User: A glutamate juts from one of the target's helices, right beside a lysine, and a nanobody is modelled against that patch. The target is a DUF4890 domain-containing protein from Bacteroidota, possibly just one domain of it.

Target sequence: MKKIMILVLVFGTTFGFSQQREQRNEARKAMLQERQNLTAEQKAELSTKKLALQLDLTEAQQKSVYQVQLEMAKTREINMKDRKANADKTDFYHKANTRLDHQMAHQEKMKAILSEKQYALWKENMGKRKRGKAKGIRNNN

Starting nanobody: QVQLVESGGGLVQAGGSLRLSCAASGFTVSTNLMAWYRQAPGKEREWVAAILYSDAIIKYADSVKGRFTISRDNAKNTVYLQMNSLKPEDTAVYYCYVLRSRRYWGQGTQVTVSA

In silico complex, binder last:
């Protein structure tokens, strides 16, 4: 009887800790899955708000930037599907050239929307993000 | 399958007007950067006017401000260039332009302004 009570008590406390850890892991997994499940529209809205804060965008600029960001988010979705369905991995030059073409077009669109000062700041922020590259590290200065 | 087809060019006397049309297919004009460029004989292609996205940020080259108006008709997926008070120096081939993942050009339409 005392041995059974000790086992039940130990099992109960171990089960309690395991259940709480599993609940935290499930909450974290659900949060990560929610971020991965954002629509192209939601991604564009969030990135546009971030740029609006960083660059002091006017209302008209925000609407135009939203369309640029939406186009980029939709292009990323298509590229992700193509990568899964069609392993075009052996053509590194073509993939790299296409990616750079998209980046150059994106810069041209931003230059058309932004003032010279805003564009310069936007370009600077992009450079800081690239230099501060380690997974999960961002430089907001 | 991006296509841009210009029309509405021709011969006109100085002071006259023309309306250029650019019928687009393979994309939606209201959600893209659309522009008109022109190229006079012996000169480089130069920007004329642009209409940006849904909010109509509209920009003009200084040489055409007050005379030219860019617009679009979303139902027809078409961009227009209304050209008023035309001058001989406006004589050029006019090109419709869209910027997507890369630059796309129409075939061009000739505008000739006689003195």
């Amino acid at each position: 009887m005392k041995k059974i009570m000790i086992l039940v008590l130990v099992f109960g406390t171990t089960f309690g800790f395991s259940q709480q850890r599993e609940q935290r892991n499930e909450a974290r997994k659900a949060m990560l899955q929610e971020r991965q499940n954002l629509t192209a529209e939601q991604k564009a809205e969030l990135s546009t708000k971030k740029l609006a804060l960083q660059l002091d965008l006017t209302e008209a600029q925000q609407k135009s930037v939203y369309q640029v960001q939406l186009e980029m988010a939709k292009t990323r979705e298509i590229n992700m599907k193509d990568r899964k369905a069609n392993a075009d991995k052996t053509d590194f030059y073509h993939k790299a050239n296409t990616r750079l073409d998209h980046q150059m077009a994106h810069q041209e669109k931003m230059k058309a929307i932004l003032s010279e000062k805003q564009y310069a700041l936007w370009k600077e922020n992009m450079g800081k993000r690239k230099r501060g590259k380690a997974k999960g590290i961002r430089n907001n200065n | 399958q991006v296509q841009l087809v210009e029309s509405g060019g021709g011969l006109v006397q100085a002071g006259g007007s023309l309306r250029l049309s650019c019928a687009a297919s393979g994309f939606t004009v209201s959600t893209n950067l659309m522009a008109w460029y022109r190229q006079a004989p012996g000169k480089e292609r130069e920007w004329v006017a642009a209409i940006l996205y849904s909010d109509a940020i509209i920009k003009y080259a200084d040489s055409v401000k007050g005379r030219f108006t860019i617009s679009r008709d979303n139902a027809k997926n078409t961009v227009y260039l209304q050209m008023n008070s035309l001058k001989p120096e406006d004589t050029a081939v006019y090109y419709c332009y869209v910027l997507r993942s890369r630059r796309y050009w129409g075939q061009g339409t000739q505008v000739t302004v006689s003195a």

Where do they meet?

Expert: Mostly along helices. The binder's CDR3 faces that pair, target E108 and K109, while its CDR2 faces target A60 to V68, plus A112 and I113. Numbering is sequential along each chain rather than by an antibody scheme. Every structure and binding outcome here comes from computation, not experiment.

User: The reference is the best design so far, and each variant is made from it. Binder L52, in CDR2, rests against target A112 and I113. Is L52V a good or bad idea for binding?

Expert: Good idea: predicted affinity rises, and this becomes the reference. V52 keeps those contacts and adds a backbone hydrogen bond to target S64. The shorter side chain may let the loop settle closer.

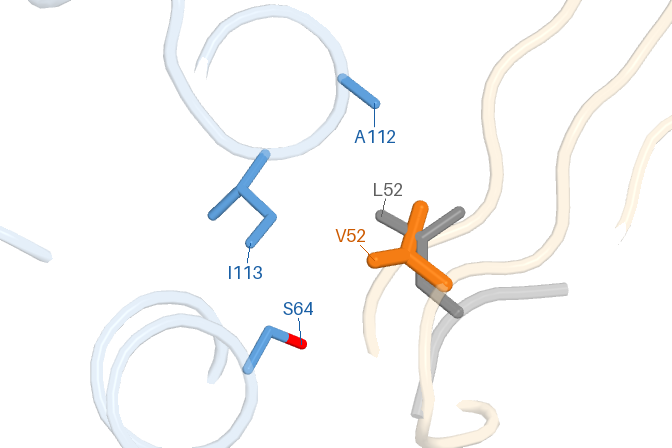
L52V near target S64, A112 and I113, with the old side chain gray, the new one orange and target residues blue. These views use one predicted model apiece and draw its polar contacts as dashes; a bond that most other predictions lack is treated as absent in the text.

User: Binder K59, in CDR2, touches target A112 and hydrogen-bonds to the backbone of A112 and L114. Does K59V do anything to binding?

Expert: Yes, it greatly weakens predicted binding, leaving no reliable placement for the nanobody. Valine is short and has no side-chain donor, so it presumably cannot replace lysine's bonds at this helix end.

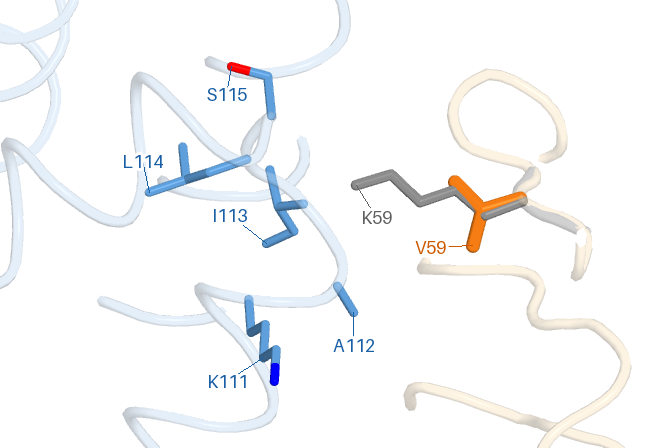
K59V laid onto the earlier design's pose, near target A112 and L114.

User: Binder S101, in CDR3, only grazes target D101, H102 and A105. What's the verdict on S101Y?

Expert: Indifferent: no real predicted change, so the reference stays. Y101 leans on target H102 and hydrogen-bonds to T75, while binder I57 picks up target I113. These extra contacts bring no evident gain.

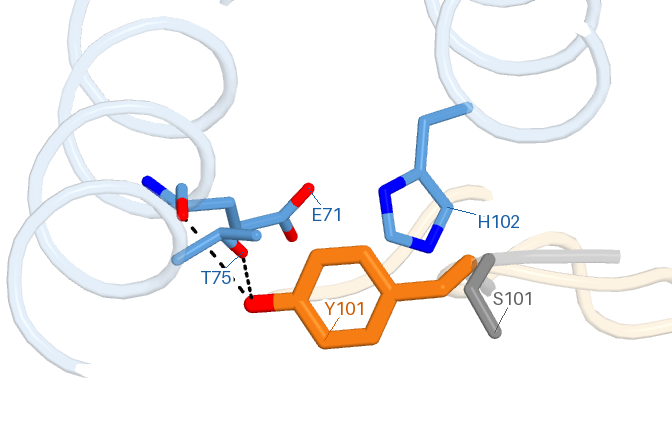
S101Y with target E71, T75 and H102.

User: At that same lightly engaged serine, is S101G harmful or helpful?

Expert: Very harmful, the prediction suggests, and the docking becomes uncertain. Losing such faint contacts hardly explains that. Glycine may make CDR3 too flexible to hold its shape.

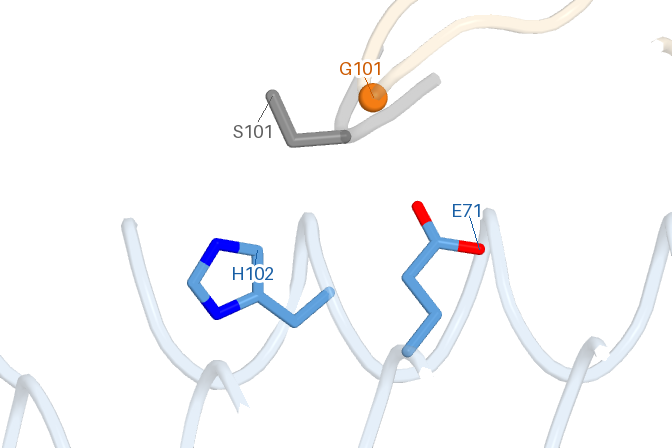
S101G with target E71 and H102.

User: Binder R103, in CDR3, forms a salt bridge with target E108. R103H: good idea or bad?

Expert: Bad idea; predicted binding drops sharply, and no dependable arrangement emerges. Histidine is shorter and mostly uncharged at neutral pH, so it probably cannot maintain the bridge.

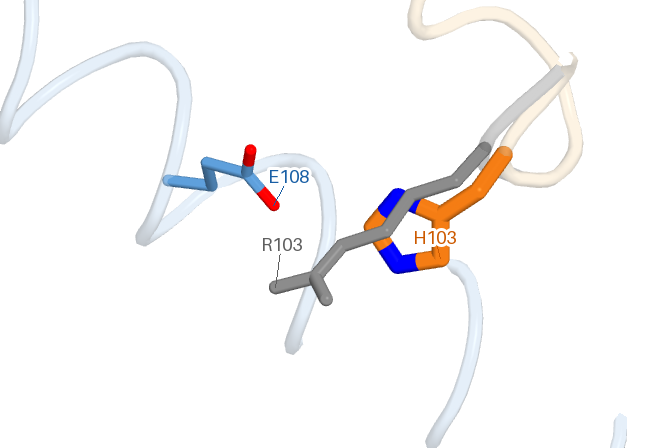
R103H laid onto the earlier design's pose, beside target E108.

User: Back at binder S101, which skims target D101, H102 and A105, does S101N do anything?

Expert: Not really, it's predicted to be neutral, and it isn't kept. N101 lies against target H102. Like tyrosine, it seems to be tolerated without adding much.

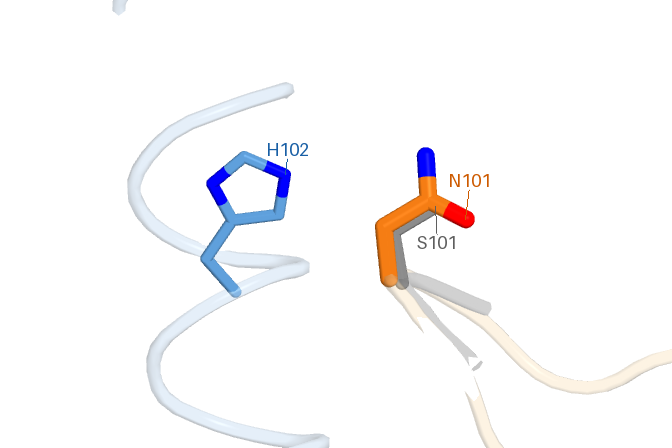
S101N beside target H102.

User: Binder L99, in CDR3, nestles against target A105, E108 and K109. What's the verdict on L99F?

Expert: Unfavorable: much weaker predicted binding, with the complex left in doubt. Leucine seems to fit between the small alanine and the carbon stems of the charged residues, where a rigid ring may not.

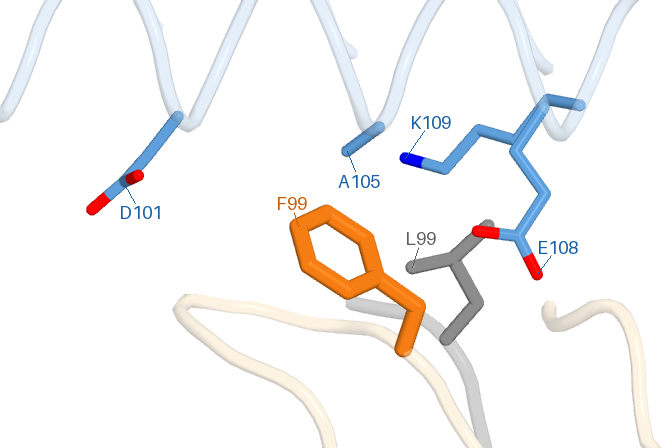
L99F laid onto the earlier design's pose, near target D101, A105, E108 and K109.

User: Is S101T harmful or helpful, given the binder serine's slight contact with target D101, H102 and A105?

Expert: Neither, going by the prediction, so serine stays. T101 also rests on target H102. The position appears to accept varied side chains, provided it has one.

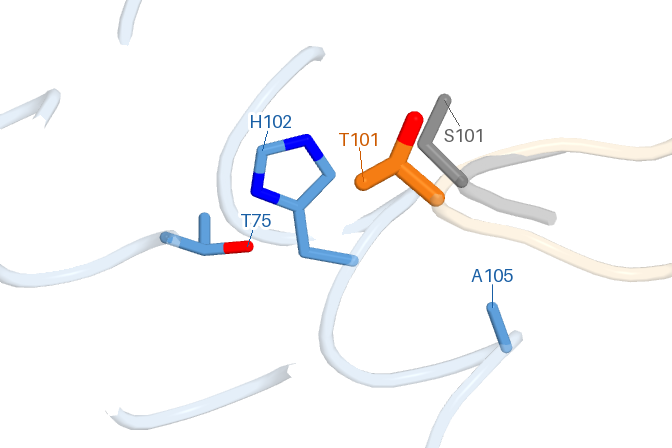
S101T with target T75, H102 and A105.

User: Binder I57, in CDR2, sits against target A60 and Q61. Is I57L a good idea or a bad one?

Expert: Good idea: modelled affinity rises, and the reference now carries L52V/I57L. L57 contacts target I113 instead. Leucine branches farther from the backbone, which may help it reach that hydrophobic partner.

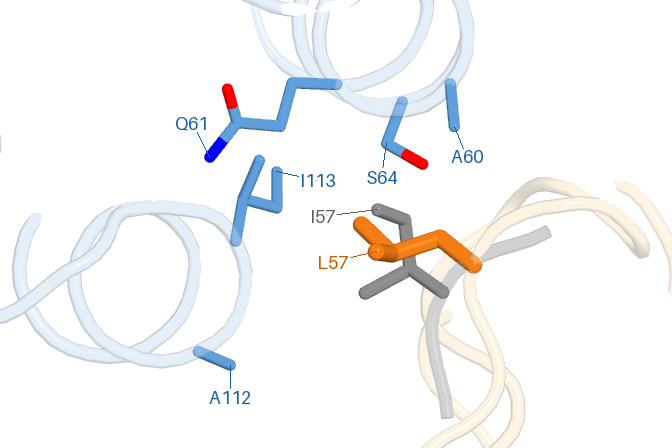
I57L with target A60, Q61, S64, A112 and I113.

User: Returning to binder R103 and its salt bridge with target E108, does R103K do anything?

Expert: Yes, it weakens predicted binding, and the nanobody's position is uncertain. Positive charge alone seems insufficient. Arginine's longer reach and flat, hydrogen-bonding tip probably suit this carboxylate better.

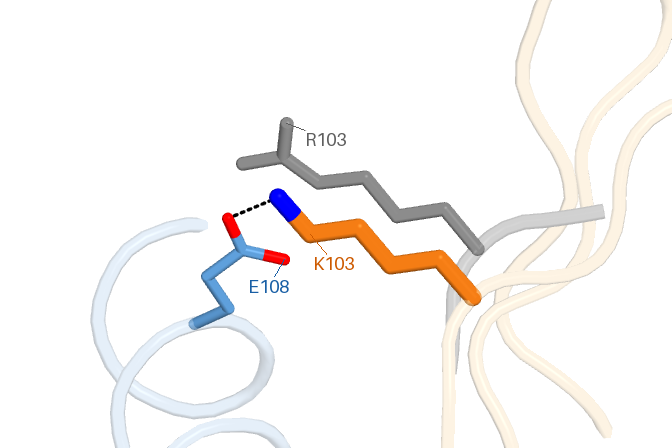
R103K beside target E108.

User: In this reference, binder L99 lies against target E108 and K109. What's the verdict on L99H?

Expert: Unfavorable: far weaker predicted binding, without a trustworthy binding geometry. Histidine brings a ring, as phenylalanine does, and polarity too. This spot likely prefers an aliphatic shape.

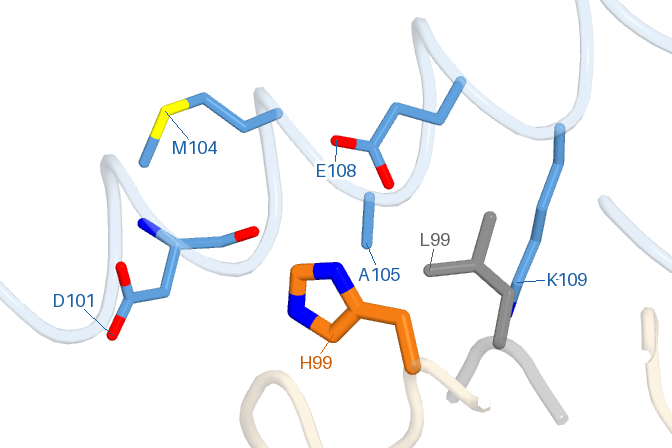
L99H laid onto the earlier design's pose, near target A105, E108 and K109.

User: Binder Y53, in CDR2, spreads across target S64, Q67, V68, E71, K109 and I113, and hydrogen-bonds to E71. Is Y53L harmful or helpful?

Expert: Helpful, by the prediction, and it joins the reference. L53 retains target S64, Q67 and I113 but gives up the rest, hydrogen bond included. Meanwhile binder S54 gains contact with target K63 and S64, so removing the bulky ring may let the loop seat better.

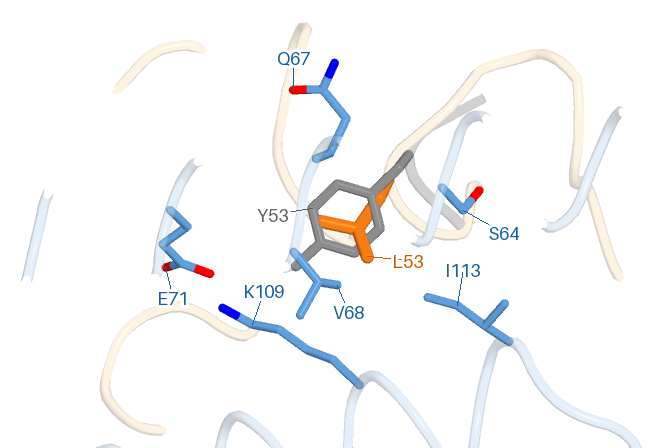
Y53L with target S64, Q67, V68, E71, K109 and I113.

User: Binder R102, in CDR3, just brushes target A105. R102S: good idea or bad?

Expert: Bad idea; predicted binding drops, so arginine stays. S102 has no consistent contact with the target. So small a lost contact explains little, though the arginine might support the loop or add useful charge.

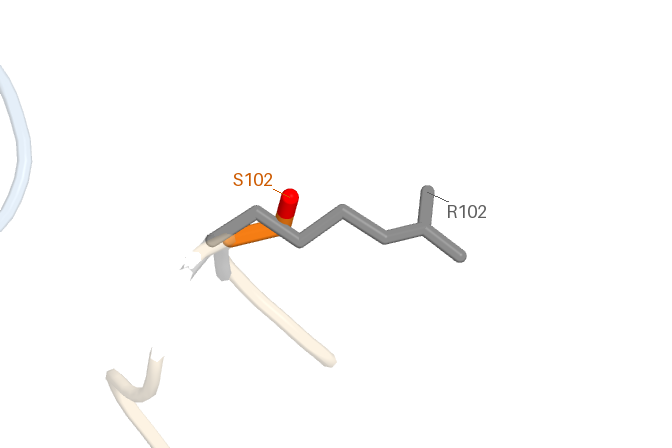
R102S, with no target residue close enough to be drawn.

User: Binder T31, in CDR1, makes only glancing contact with target Q67. Does T31H do anything?

Expert: Yes, it strengthens predicted binding and is carried into the reference. H31 rests properly against target Q67, probably because its ring spans a gap that threonine leaves open.

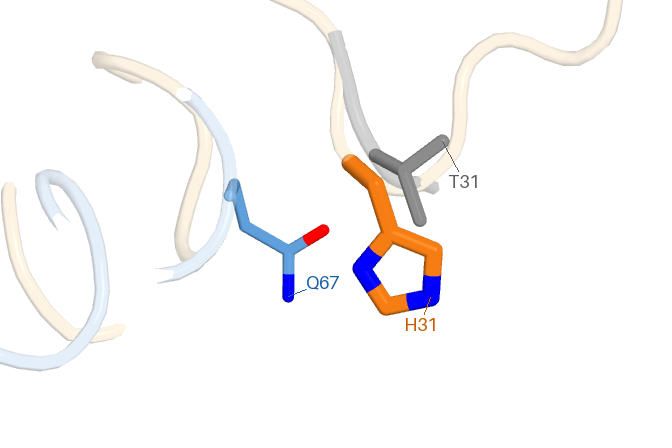
T31H beside target Q67.

User: In the updated reference, binder L99 contacts target A105, E108 and K109. What's the verdict on L99F in this setting?

Expert: Unfavorable: predicted binding is again much weaker, and the placement unreliable. The changes in CDR1 and CDR2 apparently do nothing to accommodate a ring here.

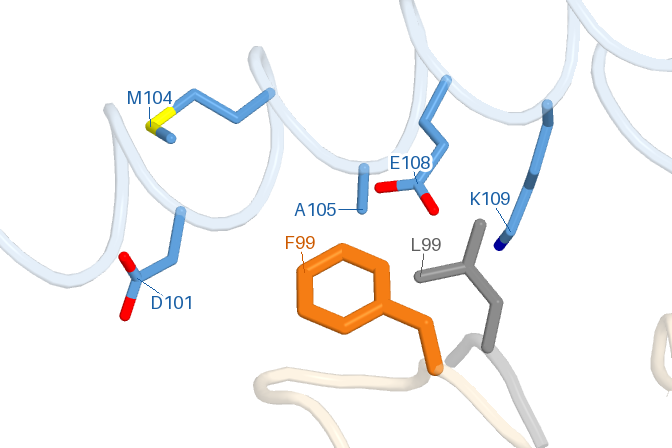
L99F laid onto the earlier design's pose, near target M104, A105, E108 and K109.

User: Binder L33, in CDR1, leans on target K109. Is L33F harmful or helpful?

Expert: Neither, as modelled, so leucine remains. F33 keeps target K109 and also reaches A112. There seems to be room for a ring, but no clear reward for it.

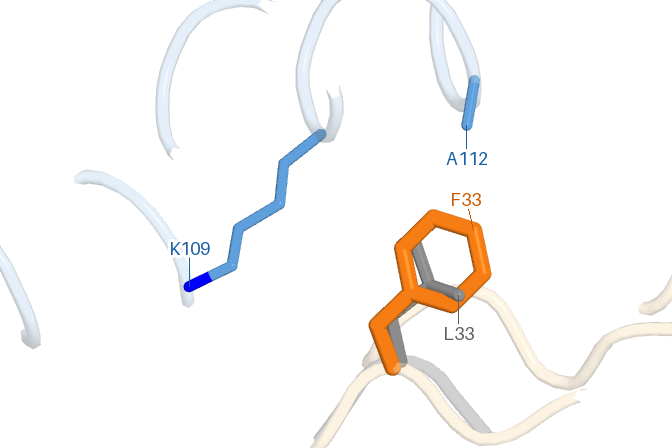
L33F with target K109 and A112.

User: Binder L57 rests against target I113. Is L57V a good idea or a bad one?

Expert: Bad idea; predicted affinity falls, and the change is dropped. V57 loses target I113 and meets A60 and S64 instead. Binder L53 gains target K109 and binder S54 hydrogen-bonds to target S64, evidently without compensating. Valine, like the original isoleucine, branches near the backbone, which may make I113 harder to reach.

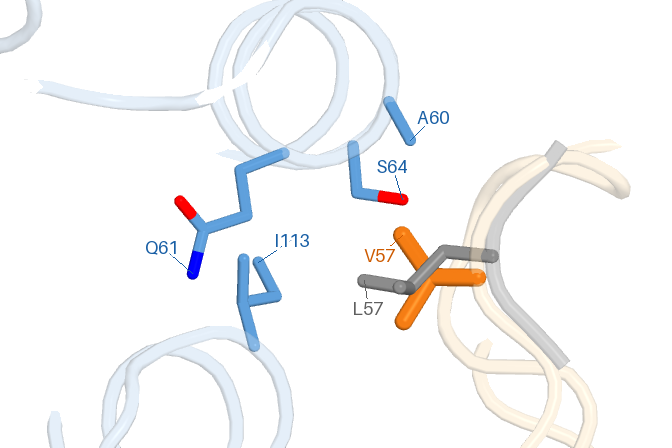
L57V with target A60, Q61, S64 and I113.

User: Binder R103 still forms its salt bridge with target E108. Does R103N do anything?

Expert: Yes, it severely weakens predicted binding, and no convincing complex emerges. Asparagine is short and neutral, so it presumably offers neither the reach nor the charge for that pairing.

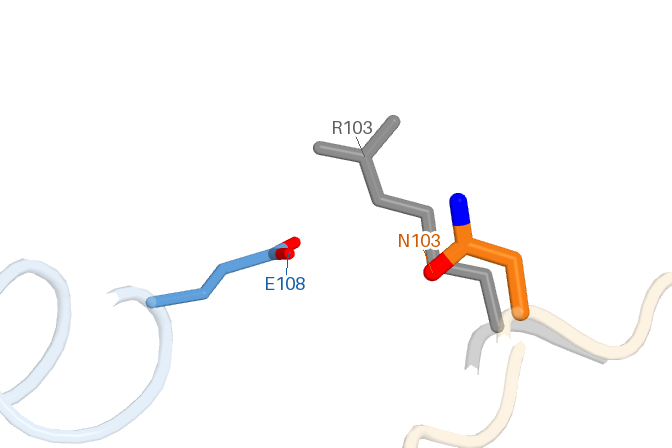
R103N laid onto the earlier design's pose, beside target E108.

User: Which design comes out best overall?

Expert: The one carrying T31H/L52V/Y53L/I57L. Its predicted binding is far better than the starting design's, and its interface is modelled with confidence.

Final sequence: QVQLVESGGGLVQAGGSLRLSCAASGFTVSHNLMAWYRQAPGKEREWVAAIVLSDALIKYADSVKGRFTISRDNAKNTVYLQMNSLKPEDTAVYYCYVLRSRRYWGQGTQVTVSA

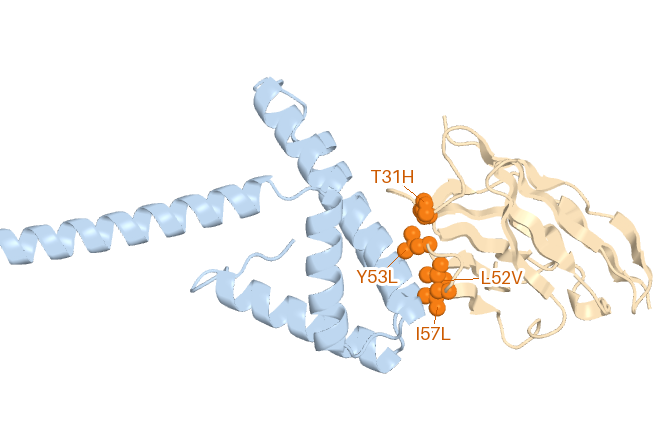
The whole final complex, with the target pale blue, the binder pale orange and side chains that differ from the start as orange spheres.

User: So what does this target want from a binder?

Expert: The predictions favor a firm hold around target E108 and K109. Binder R103 supplies the salt bridge to E108, and L99 fits against A105, E108 and K109. Binder Y97 hydrogen-bonds to target E108 and the backbone of binder R100 to K109, though neither is varied. At the helix end, binder K59 provides a long donor for the backbone of target A112.

Around target S64 and I113, they favor well-fitted aliphatic side chains: binder V52, L53 and L57. Binder H31 covers target Q67, while binder position 33 accepts leucine or phenylalanine against target K109.

In the binder, they disfavor rings at 99, lysine, histidine or asparagine at 103, valine at 57 or 59, glycine at 101 and serine at 102. Contacts alone are a poor guide: a smaller side chain at 53 improves predicted binding, while extra contacts at 33 and 101 leave it about the same.